Target, a DUF2147 domain-containing protein from Halioglobus: MNIRFLLLVAVLLAAPATYAKDITGIWKYNDAAVWIVIDGEKGTGVVARNDEHPDRVGKDVLKDLVPVNAEEGVWKAQILADGRDRYRDADITLVGLGQMNIKAKWGIFFRNFEWLRYKEVPDASQE

Starting binder, an 83-residue helical minibinder: SKKEELKEKMKKIAEKLKKILKRLKNKYGNAQLKKMGIDDVDGMLEALENAPKRLEEEEIEEEELEFDIEDMEEVLQQAKKLQ

Folding the sequences together gives this model.
Amino acid sequence: MNIRFLLLVAVLLAAPATYAKDITGIWKYNDAAVWIVIDGEKGTGVVARNDEHPDRVGKDVLKDLVPVNAEEGVWKAQILADGRDRYRDADITLVGLGQMNIKAKWGIFFRNFEWLRYKEVPDASQE
Amino acid sequence: SKKEELKEKMKKIAEKLKKILKRLKNKYGNAQLKKMGIDDVDGMLEALENAPKRLEEEEIEEEELEFDIEDMEEVLQQAKKLQ
Repeated sequence: MNIRFLLLVAVLLAAPATYAKDITGIWKYNDAAVWIVIDGEKGTGVVARNDEHPDRVGKDVLKDLVPVNAEEGVWKAQILADGRDRYRDADITLVGLGQMNIKAKWGIFFRNFEWLRYKEVPDASQE
Repeated sequence: SKKEELKEKMKKIAEKLKKILKRLKNKYGNAQLKKMGIDDVDGMLEALENAPKRLEEEEIEEEELEFDIEDMEEVLQQAKKLQ
């Protein structure tokens, strides 16, 4: 058995564990030109692009991200309310491979924020 | 006080918004309102119904009251457009 074949098998066997942390990645808010990068191991989320408020790029907006049931795609975190410095408790549900719902009390109302997975942060010159 | 002014403002907006949302729910129904941008009219009505009790029973910081009012005013603006 050649060395390339063994490496392919080892990579495939390791993929399920990496796949279990699939909240990690780039997420775009469905309703605005905002992209965040989530690191599921550190439990953080940082603004990567915000067209309405470019000065917010690099700010932490999600912290203390932990699984409630990672196999079912259920997480919890603290998220930062827009324009405020107070974090809010949030329930997070991953839907399929490419969608995420964040439910939080955003003021007086509970709000659901739909996010879409991206492979990269698009260039601001793209339409 | 500033806090008491905000609480009174919140109660007035909550009553106005509750009335408008009830009319919109009766006119369009939940599914149509969701398509029009009112994502959860029943959850909003519940929060508005509970607002006076929350204001009496909870110690709410002035900044939080301001944020709650901003949230309600955004929805009020949207709801008025749909009347």

The site combines a hydrophobic patch, target Trp106, Ile108 and Phe109, with basic target residues Arg84, Arg86, Arg88, Lys105 and Arg111. Binder helices 1, 3 and 4 surround the patch, and helix 4 offers acidic side chains to the arginines. All structures and binding effects here are computed, not measured.

The best design so far is the reference. Residues belong to the binder unless marked as the target's.

## Candidate 1

Together, p.Asp39Gln, p.Glu63Leu, p.Glu64Thr and p.Val75Leu are predicted to weaken binding greatly. No reliable pose emerges. Removing the Glu64 salt bridges to target Arg86 and Arg88, or enlarging Val75 against target Phe109, could contribute.

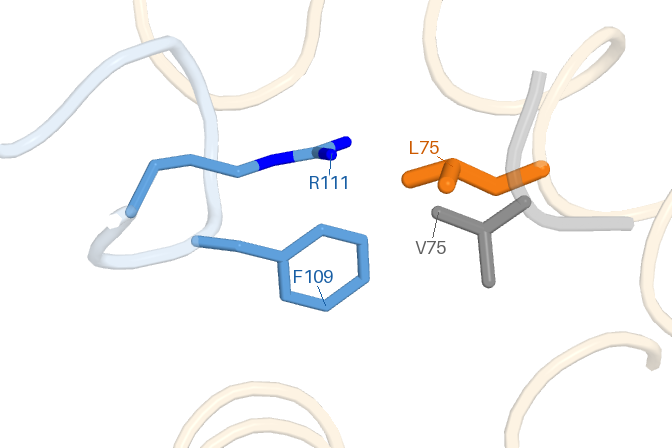
The edit p.Val75Leu on the earlier pose near target Phe109 and Arg111, with old side chain gray, new orange and target residues blue. Only one of the repeated predictions is pictured each time, with dashes for its possible hydrogen bonds; the description keeps to bonds found in a majority of the models.

## Candidate 2

With p.Phe67Leu and p.Val75Met, predicted binding is about unchanged. Phe67 lay against target Ala81, Arg84, Arg88, Trp106 and Gly107; in a shifted pose, Leu67 meets target Arg86 instead. Met75 keeps target Phe109 and reaches Arg111. Glu64 loses its salt bridges while Asp39 gains one to target Arg111, perhaps an even trade.

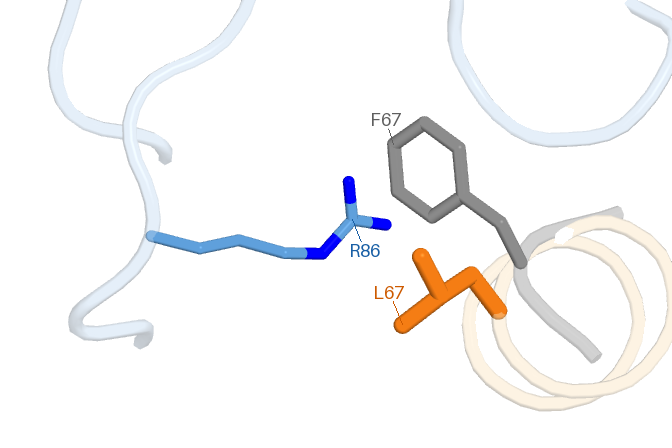
The edit p.Phe67Leu by target Arg86, with the old binder on the new pose.

## Candidate 3

Combining p.Ala47Glu, p.Glu61Met, p.Glu70Phe and p.Asp71Asn gives much weaker predicted binding. The pose is uncertain, but the edits put a charge where Ala47 touched target Phe109, and remove the charges that paired Glu70 with target Arg84 and Asp71 with target Arg111.

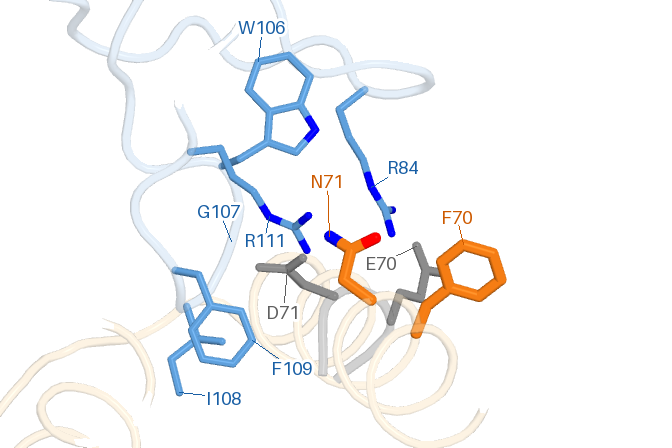
The edits p.Asp71Asn and p.Glu70Phe on the earlier pose, near target Arg84, Phe109 and Arg111.

## Candidate 4

The candidate with p.Asp71Arg and p.Glu74Trp is expected to be a far weaker binder, and cannot be placed reliably. Asp71 hydrogen-bonded to the backbone of target Ile108 and Phe109 and paired with target Arg111, which arginine would probably repel. Tryptophan adds bulk nearby.

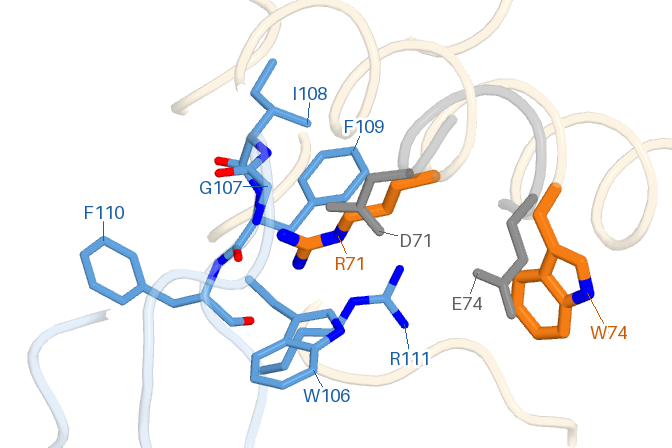
The edits p.Asp71Arg and p.Glu74Trp on the earlier pose, near target Trp106 through Arg111.

## Candidate 5

Predicted binding is weaker with p.Met10Ile and p.Asp39Asn. Met10 rested on target Ile108, while loop residue Asp39 only grazed target Asn112. One edit adds branching and the other removes a charge, but without a dependable pose the cause stays open.

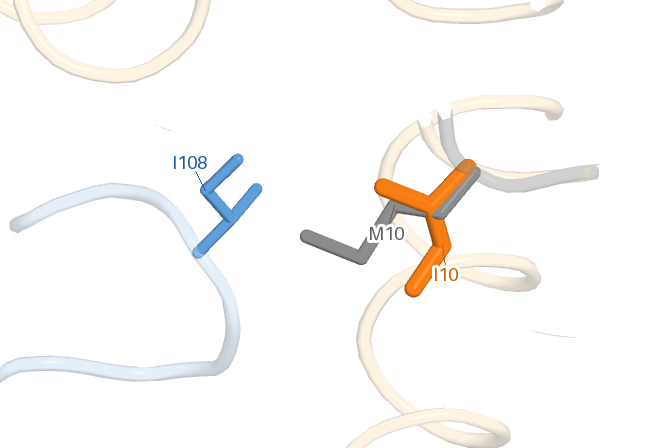
The edit p.Met10Ile on the earlier pose, beside target Ile108.

## Candidate 6

The pair p.Leu17Trp and p.Leu48Phe is predicted to weaken binding sharply. Both leucines, on helices 1 and 3, contacted target Phe109. The complex is now uncertain; larger aromatics may fill the space that ring needs.

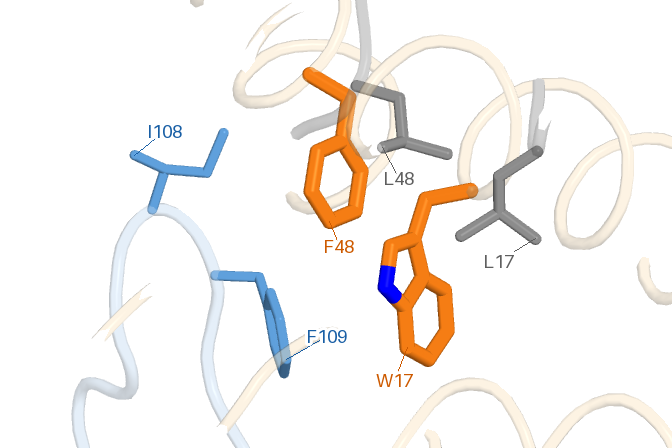
The edits p.Leu48Phe and p.Leu17Trp with target Ile108 and Phe109.

## Candidate 7

After p.Met10Arg and p.Met44Val, predicted binding is much weaker, with no trustworthy pose. The methionines touched target Ile108 and Phe109, respectively. Short, branched valine may fail to reach the ring, though its effect cannot be separated from arginine's.

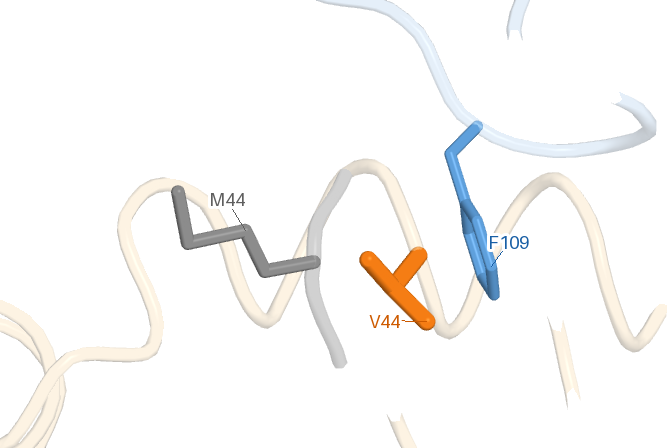
The edit p.Met44Val with target Phe109.

## Candidate 8

Making p.Glu64Gln and p.Phe67Asp leaves predicted binding roughly level. The pose shifts: Gln64 gives up its arginine partners and just brushes target Lys105, while Asp67 pairs with target Arg86. Ala47 and Leu48 reach target Ile108, possibly offsetting hydrogen bonds that Asp68 and Asp71 lose to the target backbone.

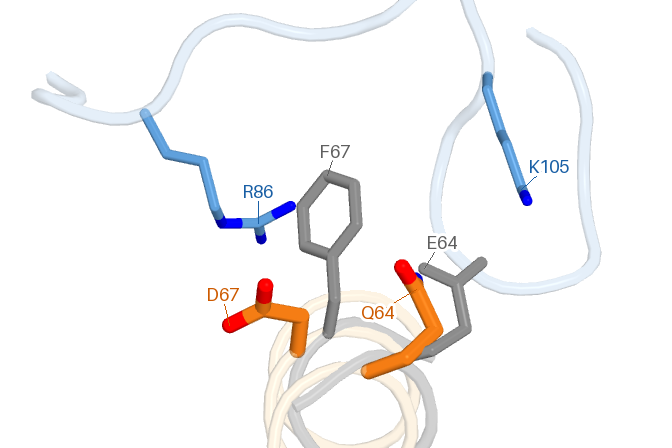
The edits p.Phe67Asp and p.Glu64Gln by target Arg86 and Lys105, with the old binder on the new pose.

## Candidate 9

The edits p.Met10Lys and p.Phe67Tyr are predicted to strengthen binding, and both carry forward into a new reference. Lys10 largely lets go of target Ile108, and Tyr67 lies against target Arg86 in a shifted pose. Gly37 and Asp39 gain hydrogen bonds to target Arg111 and Asn112, respectively, and Arg54 no longer sits near the like charge of target Lys105. These changes may outweigh the lost Glu64 salt bridges.

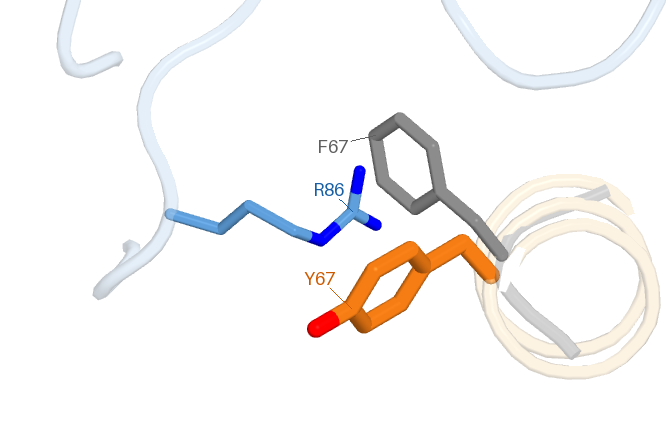
The edit p.Phe67Tyr by target Arg86, with the old binder on the new pose.

## Candidate 10

Adding p.Asp39Glu and p.Leu48Thr gives stronger predicted binding, so this becomes the reference. Glu39 still hydrogen-bonds to target Asn112 but makes less contact than aspartate did, and Gly37 loses its bond. The smaller Thr48 keeps target Phe109 and releases Ile108. A new salt bridge from Asp68 to target Lys105 may explain the gain.

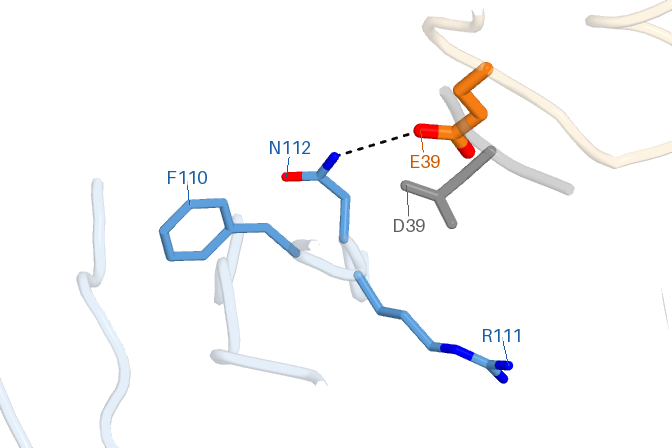
The edit p.Asp39Glu with target Phe110, Arg111 and Asn112.

## Candidate 11

With p.Glu64Asp and p.Glu70Phe, the design is expected to be a much weaker binder. No clear pose remains. Glu64 hardly reached target Lys105, whereas Glu70 now paired with target Arg86, making that lost charge the likelier cause.

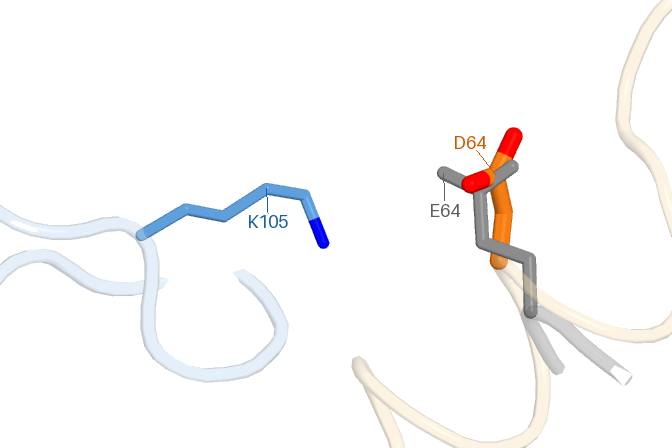
The edit p.Glu64Asp on the earlier pose, near target Lys105.

## Candidate 12

Introducing p.Tyr67Phe and p.Glu70Ala is predicted to weaken binding. Phe67 stays against target Arg86, but the hydrogen bond from the binder backbone there disappears. Ala70 cannot replace the glutamate's salt bridge, so both edits plausibly loosen the hold on the same arginine.

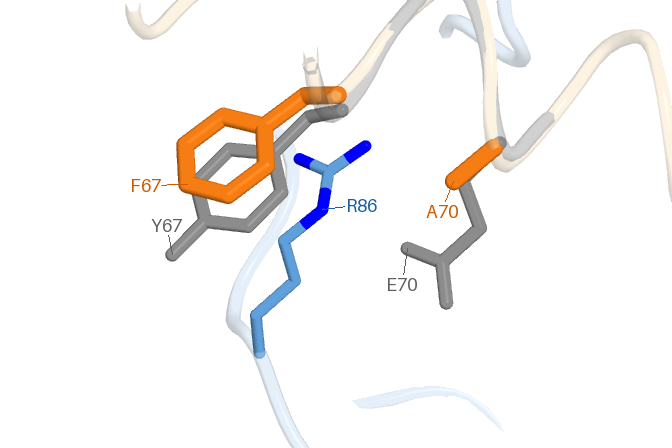
The edits p.Tyr67Phe and p.Glu70Ala with target Arg86.

## Candidate 13

For p.Ala47Tyr with p.Gln78Tyr, predicted binding is far weaker and the pose unresolved. Ala47 sat against target Ile108 and Phe109, probably leaving little room for a ring. Tyrosine also replaces the glutamine that hydrogen-bonded to target Arg111.

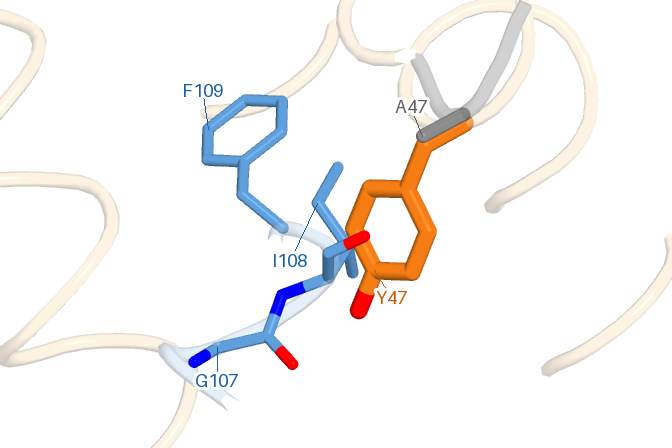
The edit p.Ala47Tyr on the earlier pose, near target Gly107, Ile108 and Phe109.

## Candidate 14

The set p.Ile13Leu, p.Leu17Ile, p.Glu64Gln and p.Gln78Glu is expected to make a stronger binder, and all four enter the reference. Position 13 still has no lasting target contact, Ile17 retains target Phe109, and position 64 remains marginal. Glu78 turns a hydrogen bond with target Arg111 into a salt bridge, the most plausible benefit, though it is not tested alone.

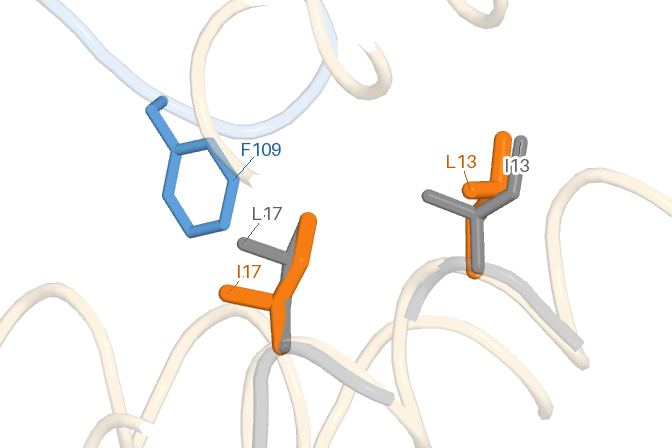
The edits p.Leu17Ile and p.Ile13Leu with target Phe109.

## Candidate 15

Predicted binding is much weaker with p.Lys10Ile, p.Ala14Gly, p.Met44Leu and p.Glu78Asp. The contacts explain little: Ile10 still skims target Ile108, Leu44 keeps target Phe109, and Asp78 still pairs with target Arg111. Ala51 gains contact with target Ile108 as position 14 loses its light touch there, and Glu39 drops its bond to target Asn112. Glycine may also destabilize helix 1.

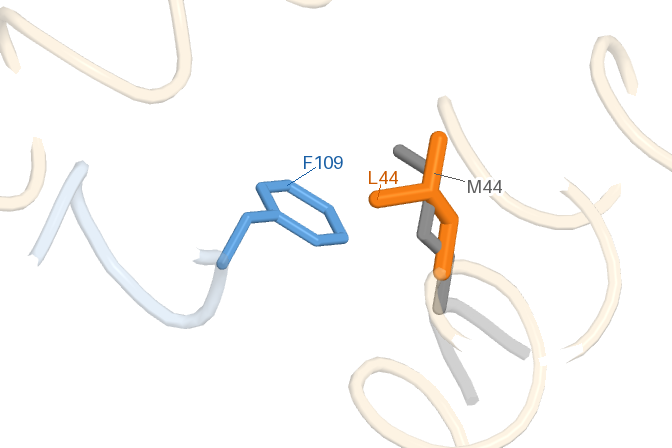
The edit p.Met44Leu with target Phe109.

## Candidate 16

Together, p.Ile17Val and p.Ala47Ser are predicted to weaken binding. Val17 holds target Phe109, but polar Ser47 leaves target Ile108 and Phe109 to hydrogen-bond with the target Phe110 backbone. The pose shifts, and Glu39, Tyr67 and Glu74 lose polar links to target Asn112, Arg86 and Arg111, respectively. New contacts, including Lys34 with target Asp31, apparently do not compensate.

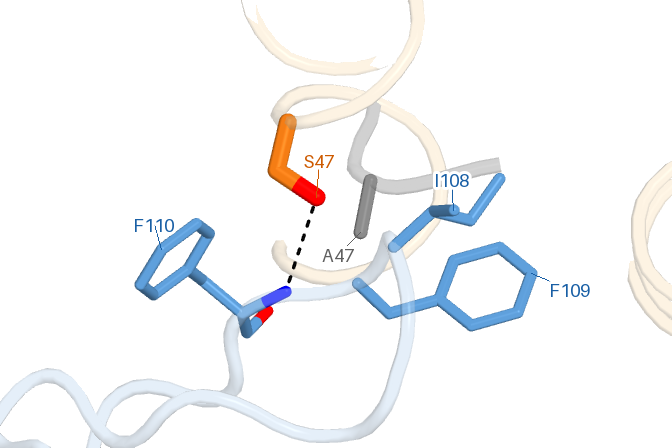
The edit p.Ala47Ser by target Ile108, Phe109 and Phe110, with the old binder on the new pose.

## Candidate 17

A far weaker binder is expected from p.Asp71Phe and p.Glu78Leu, with no convincing pose. In the reference, Asp71 pairs with target Arg86 and Arg88 and hydrogen-bonds to the target Gly107 backbone, while Glu78 pairs with target Arg111. Hydrocarbon side chains can supply none of these interactions.

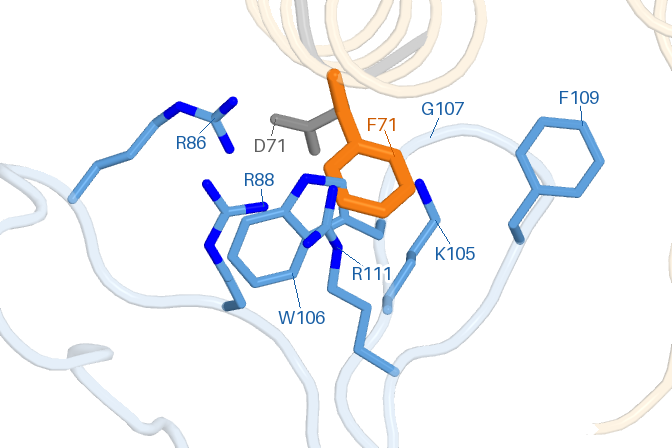
The edit p.Asp71Phe on the earlier pose, near target Arg86, Arg88, Trp106 and Gly107.

## What the predictions favor

Candidate 14 is the best overall, with a confidently modelled interface and much stronger predicted binding than the start.

Final binder: SKKEELKEKKKKLAEKIKKILKRLKNKYGNAQLKKMGIEDVDGMLEATENAPKRLEEEEIEEEQLEYDIEDMEEVLQEAKKLQ

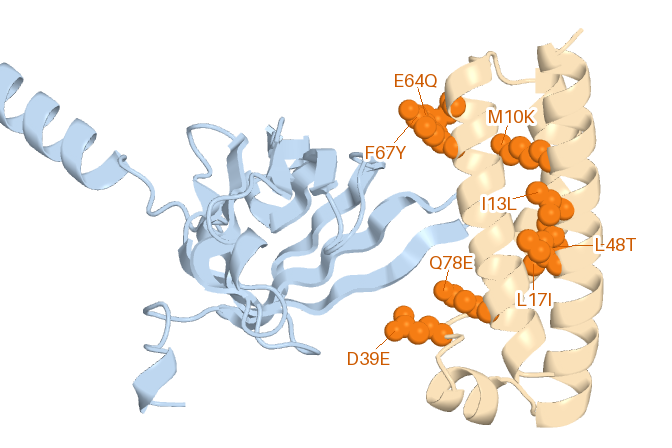
The final complex, with target pale blue, binder pale orange and side chains changed from the start as orange spheres.

Because edits always come in groups, preferences at single positions are inferences. The predictions favor a largely nonpolar pocket for target Phe109, lined by Ile17, Met44, Ala47, Thr48 and Val75, with Ala47 and Met72 covering target Ile108. Keep position 47 small and nonpolar, and avoid large aromatics at 17 and 48.

Beside that pocket, they favor acidic side chains along helix 4: Asp68 for target Lys105, Glu70 for target Arg86, Asp71 for target Arg86 and Arg88, Glu74 for target Arg84 and Arg111, and Glu78 for target Arg111. Tyr67 adds packing against target Arg86, and Glu39 a hydrogen bond to target Asn112. Position 64 can do without its charge, but avoid neutralizing 70 or 71, or reversing the charge at 71: every candidate that does so has weaker predicted binding.